Student: The target is YopX protein domain-containing protein: MKQIRLGDFIEVTERLDQESFFGQLIDIAPCIWARGDFLRLVDDAGNEVQVNTVNIDMINGTVVGEIIRNAHGFMYCEEKI

The starting nanobody is: QVQLQESGGGLVQPGGSLRLSCSASGSTSSIKSNGWYRQALGKQRELVANIFSSGITSYIDSVKGRFTISRDNAKNMVYLQMNSLKPEDTAVYFCNARVRRGPGSPRYYEYWGQGTQVTVSS

Tutor: All structures and binding effects discussed here are predicted by computation; none is measured.

Student: Numbering sequentially along each chain, what do the binder replacements I56M in CDR2 and R107K in CDR3 do?

Tutor: Predicted binding is reduced, so the start remains the running best. There, I56 rests against target F9, while R107 lies along target E19 and forms a salt bridge with E14. Both replacements are chemically mild, yet the variant has no reliable pose to show which one matters.

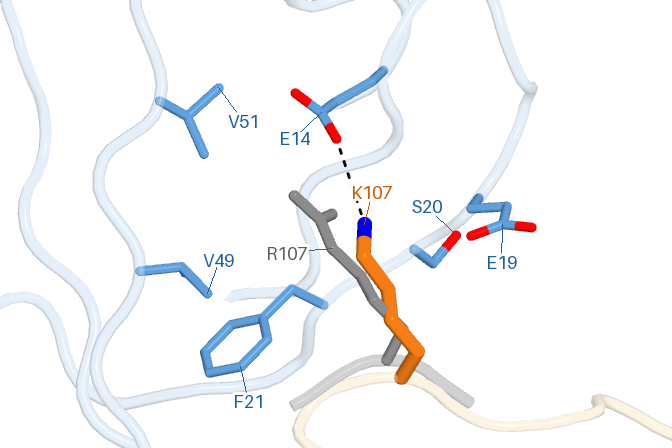
R107K near target E14, E19 and F21, with the old side chain gray, the new one orange and target residues blue. These views use one predicted model apiece and draw its polar contacts as dashes; some don't hold up in repeat predictions, and the text doesn't count them.

Student: What about R98Q with G104M, both in CDR3?

Tutor: This variant is far inferior by the score. R98 pairs with target E11 and leans on F22, whereas G104 only grazes target N47. Glutamine gives up the charge and methionine restricts a flexible loop position. Either could hurt, but the new pose is too uncertain to tell.

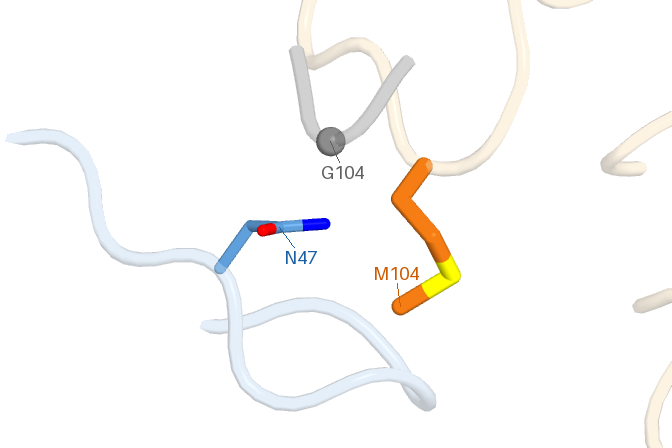
G104M near target N47, overlaid on the earlier pose.

Student: And R101K alone, in the same loop?

Tutor: Predicted binding is greatly improved, making this the running best. Lysine keeps arginine's packing and salt bridge with target E19. Elsewhere, binder R100 gains a salt bridge to target D44, and binder G104 and P106 engage target N47, while binder S54 loses its hydrogen bond to D44. The loop may settle better, since the contacts at 101 itself don't explain the gain.

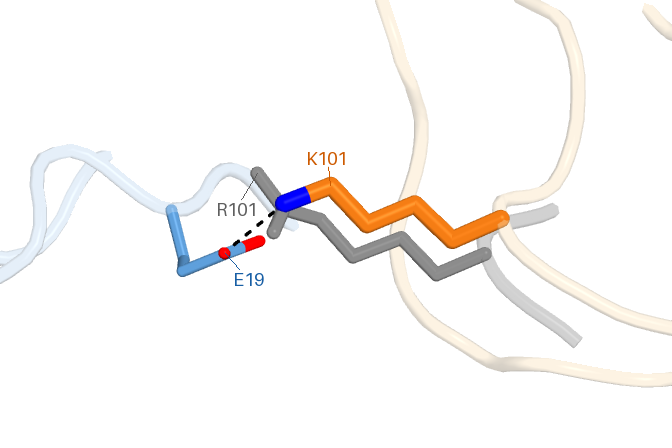
R101K beside target E19.

Student: How does R98L with E110K, also in CDR3, compare?

Tutor: It is inferior by the score. K110 replaces a like-charge encounter with target E11 with a salt bridge, and hydrogen-bonds to target S20. L98 still touches target F22 but cannot pair with E11, and the loop's recent contacts with target D44 and N47 disappear. A positive charge at 110 apparently does not make up for these losses.

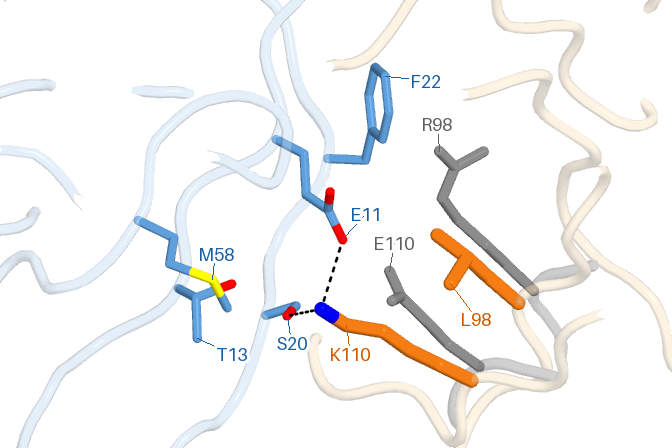
E110K and R98L near target E11, S20 and F22.

Student: What happens with F52Y in CDR2 and P106M in CDR3?

Tutor: They reduce predicted binding. Y52 keeps phenylalanine's contacts with target F9, F22 and D44 and adds D43. M106 gives up target F21 but spreads toward L41, V42, D43 and E48. Meanwhile binder R98 loses its salt bridge to target E11, and framework L47 leaves target F22. The extra reach may come at the expense of more useful contacts.

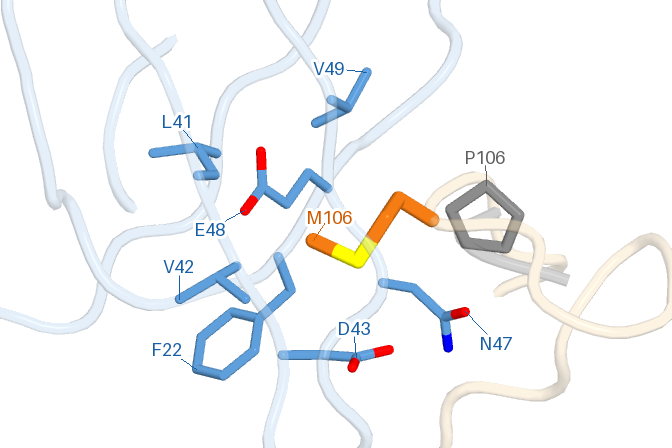
P106M among target L41, V42, N47 and V49.

Student: What does Y108Q in CDR3 do by itself?

Tutor: The variant is inferior by the score. Both side chains only brush the target around S20 and F22. Binder K32 gains a salt bridge to target D43, but CDR3 lets go of target N47 and loses R100's bridge to D44, so the cost may be indirect.

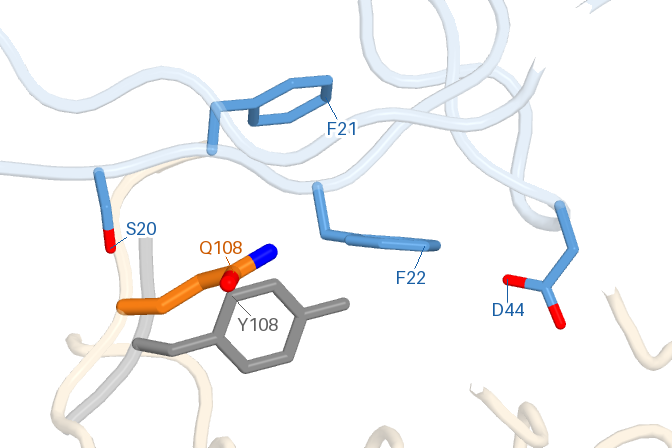
Y108Q near target S20, F21 and F22.

Student: And R107Y with Y109R, in that loop too?

Tutor: Predicted binding is improved, and both enter the running best. Y107 trades arginine's salt bridge with target E14 for a hydrogen bond, stays against E19 and reaches the hydrophobic V49. Binder Y108 gains a backbone hydrogen bond with target S20. Position 109 has no lasting target contact either way, so the ring is the likelier contributor, though it is not isolated.

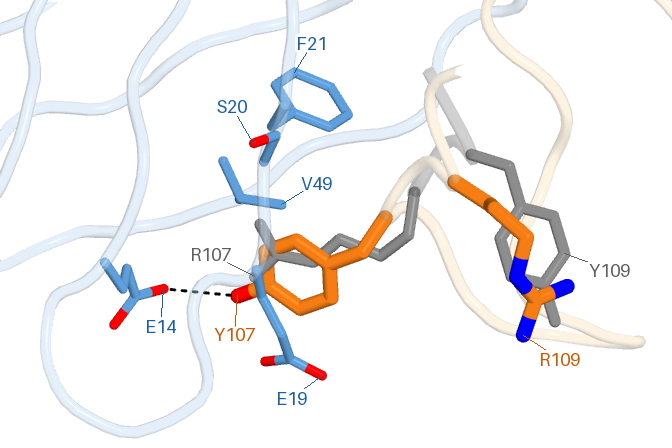
R107Y and Y109R, with target E14, E19, S20 and V49.

Student: How does F52K fare?

Tutor: By the score it is far inferior, and no dependable pose emerges. F52 sits against target F9, F22, D43 and D44. Lysine might seem suited to the two aspartates, but this single replacement suggests that packing a ring against the two phenylalanines matters more.

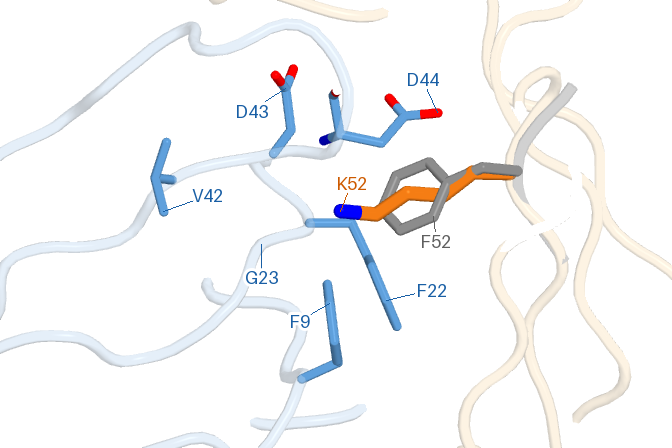
F52K near target F9, F22, D43 and D44, overlaid on the earlier pose.

Student: What about R98Y with Y107R?

Tutor: Predicted binding drops sharply. Tyrosine at 98 cannot form the salt bridge with target E11, and restoring arginine at 107 removes the ring that meets target E19 and V49. With the pose uncertain, their shares of the loss are unknown.

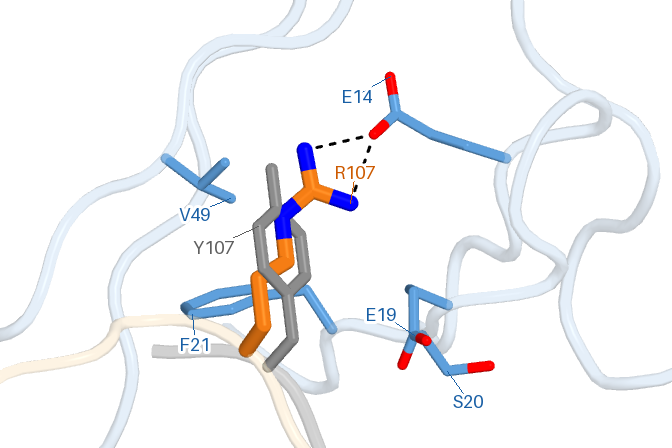
Y107R near target E14, E19 and V49.

Student: And F52G with S54D, both in CDR2?

Tutor: That pair is far inferior by the score, with no trustworthy placement. Glycine removes the ring from target F9 and F22. S54 hydrogen-bonds to target D44, so an aspartate there would put two negative charges together. Both are plausible causes.

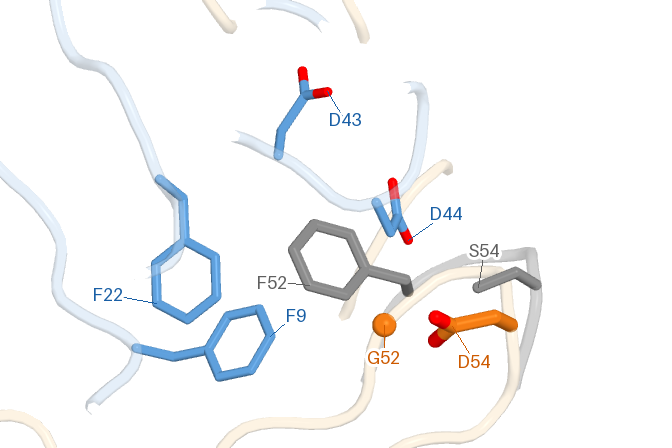
F52G and S54D near target F9, F22 and D44.

Student: What comes of N50Q and F52A in CDR2, plus Y108R?

Tutor: A large reduction in predicted binding. In the running best all three binder positions touch target F22, and Y108 also lies against F21. Lengthening one side chain and removing two rings probably disrupts that shared surface, although the variant's pose is unresolved.

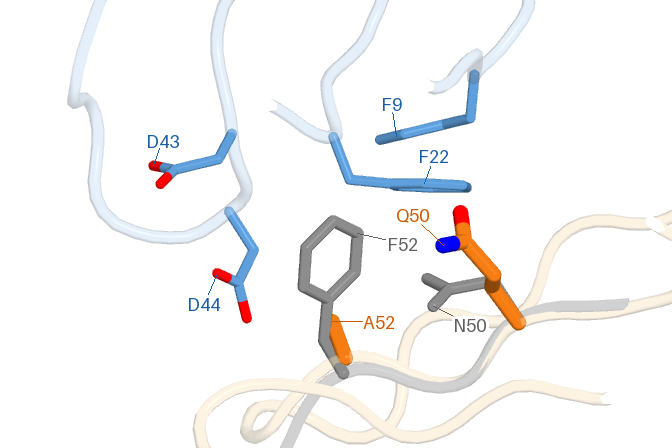
F52A and N50Q near target F9 and F22, overlaid on the earlier pose.

Student: How about N50D and S58T in CDR2, with P106T?

Tutor: The score marks this variant as far inferior, and its placement is unclear. N50 contacts target F22, S58 contacts target F9, and P106 covers target F21 and V49. A charge beside an aromatic ring could be costly, as could losing proline's rigidity, but the three effects can't be separated.

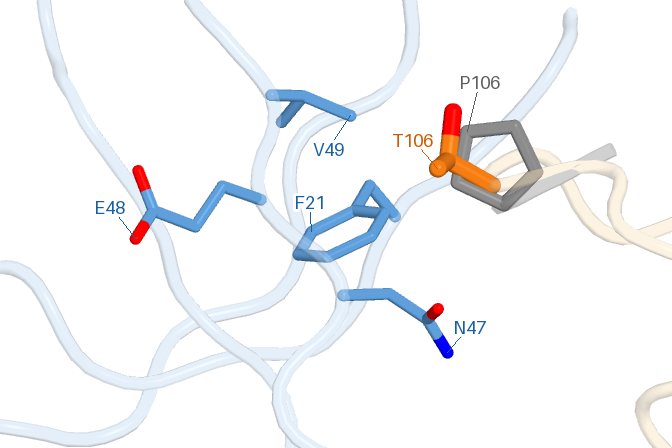
P106T near target F21, N47 and V49.

Student: What does R100P with Y108Q do in CDR3?

Tutor: It is superior by the score and becomes the running best. P100 gives up arginine's salt bridge to target D43, which binder K32 in CDR1 takes over. Q108 keeps the backbone bond with target S20 and the packing on F21, and now hydrogen-bonds to F22's backbone. Y108Q alone reduced predicted binding in an earlier background, so its effect may depend on its neighbours, perhaps with proline steadying the loop.

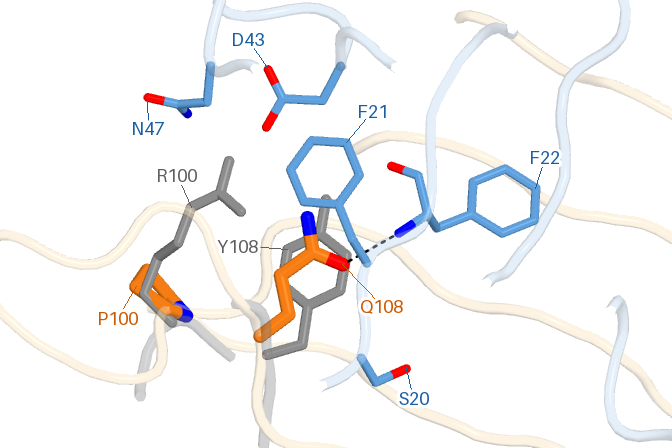
Y108Q and R100P, with target S20, F21, F22 and D43.

Student: And S53F in CDR2 with Y107R?

Tutor: Predicted binding is greatly reduced. Position 53 hardly meets target D44 with either side chain. R107 makes salt bridges to target E14 and E19 but loses tyrosine's packing against S20 and F21. That suggests ring packing outweighs charge pairing here, though S53F may also contribute.

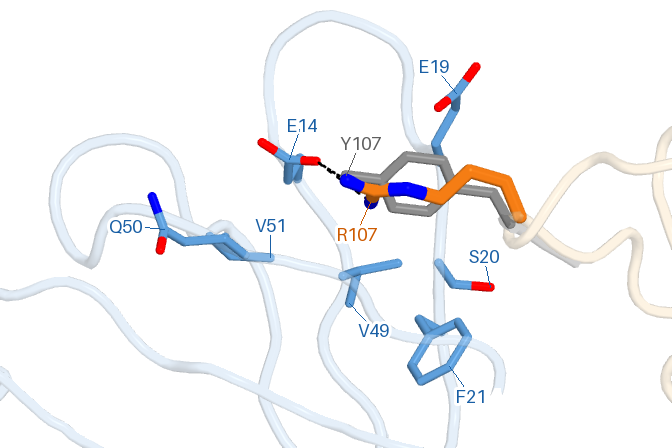
Y107R near target E14, E19, S20 and F21.

Student: What about K32H, N50S and Y107D, one in each CDR?

Tutor: Together they are far inferior by the score and yield no credible pose. Histidine, mostly neutral, would weaken the pairing with target D43, and serine offers target F22 less surface. Aspartate replaces a ring with a negative charge near target E14 and E19. Any of these could be responsible.

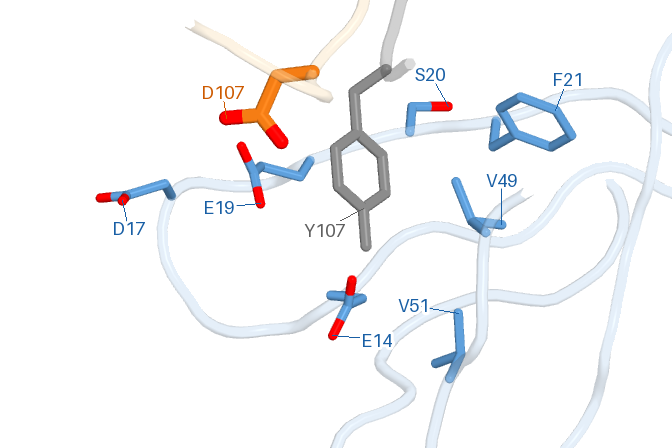
Y107D near target E14, D17 and E19, overlaid on the earlier pose.

Student: How do F52Y, S53G and P106A turn out?

Tutor: Predicted binding is reduced. Y52 keeps its packing and adds a hydrogen bond to the backbone of target F22, while G53 loses a marginal touch with D44. A106 only skims target V49, where proline packed, and binder L47 again leaves target F22. Both F52Y variants also change P106, so tyrosine's own effect stays open.

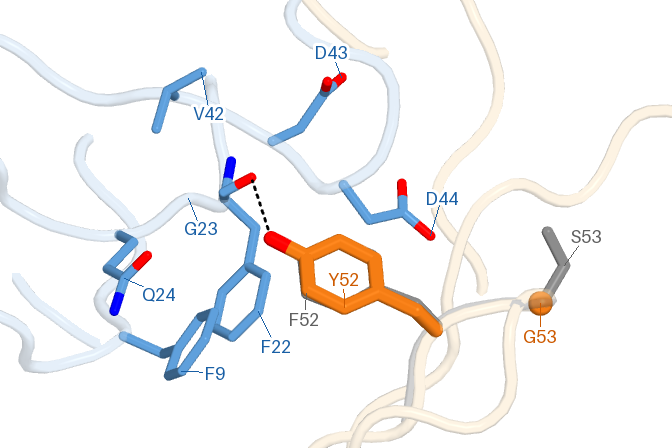
F52Y and S53G near target F9, F22 and D44.

Student: And S58Q, Y107W and E110D?

Tutor: This variant is superior by the score, and the running best takes all three. W107 loses tyrosine's hydrogen bond to target E14 but keeps its packing and extends to V12 and V51. Q58 still rests on target F9. D110 remains near the like-charged target E11 but gains a hydrogen bond to S20. Wider hydrophobic coverage is a plausible reason, though no replacement is isolated.

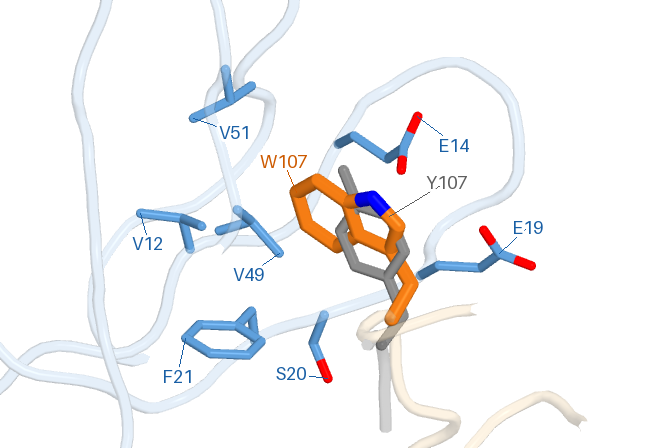
Y107W among target V12, F21, V49 and V51.

Student: What does R98Y with W107S give?

Tutor: Greatly reduced predicted binding, with no convincing pose. The pair removes the charge that meets target E11 and strips the large ring from target F21 and the surrounding valines. Both losses probably count.

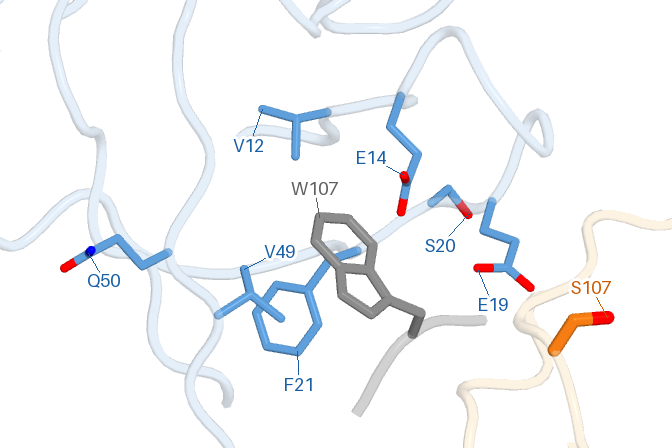
W107S near target V12, F21 and V49, overlaid on the earlier pose.

Student: Which design is best overall?

Tutor: The one carrying S58Q, R100P, R101K, R107W, Y108Q, Y109R and E110D. It is far superior to the start by the score, with a confidently predicted interface: QVQLQESGGGLVQPGGSLRLSCSASGSTSSIKSNGWYRQALGKQRELVANIFSSGITQYIDSVKGRFTISRDNAKNMVYLQMNSLKPEDTAVYFCNARVPKGPGSPWQRDYWGQGTQVTVSS

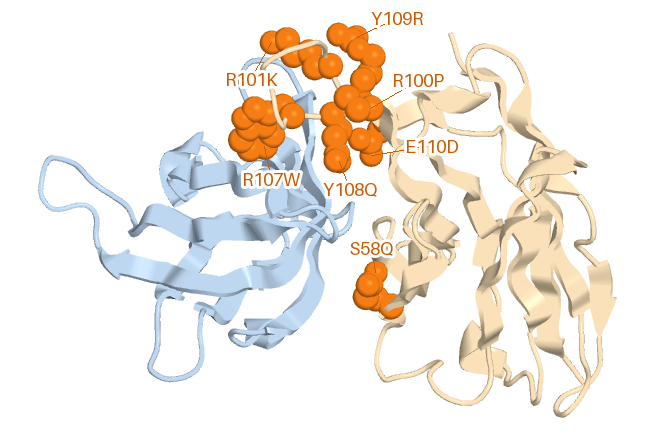
The whole final complex, with the target pale blue, the binder pale orange and side chains that differ from the start as orange spheres.

Student: So what does this target want from a binder?

Tutor: The predictions favor aromatic packing on its strands, flanked by positive charges. That means phenylalanine at binder 52 against target F9 and F22, and a large ring such as tryptophan at 107 against target V12, F21, V49 and V51. Binder N50 and P106 pack alongside, and Q108 hydrogen-bonds to the target backbone at S20 and F22.

For the target's acidic residues, they favor binder R98 at E11, K101 at E19, K32 at D43 and D44, and a neutral hydrogen-bond donor, S54, at D44. Binder framework residues Y37, Q44, R45 and L47 hold the target loop from N60 to V63, though no variant tests them.

Avoid small or charged side chains at 52 and 107, and be wary of replacing R98 or P106 or putting acids beside the target's acids. Much of this evidence comes from combined replacements, and extra salt bridges alone do not ensure better predicted binding.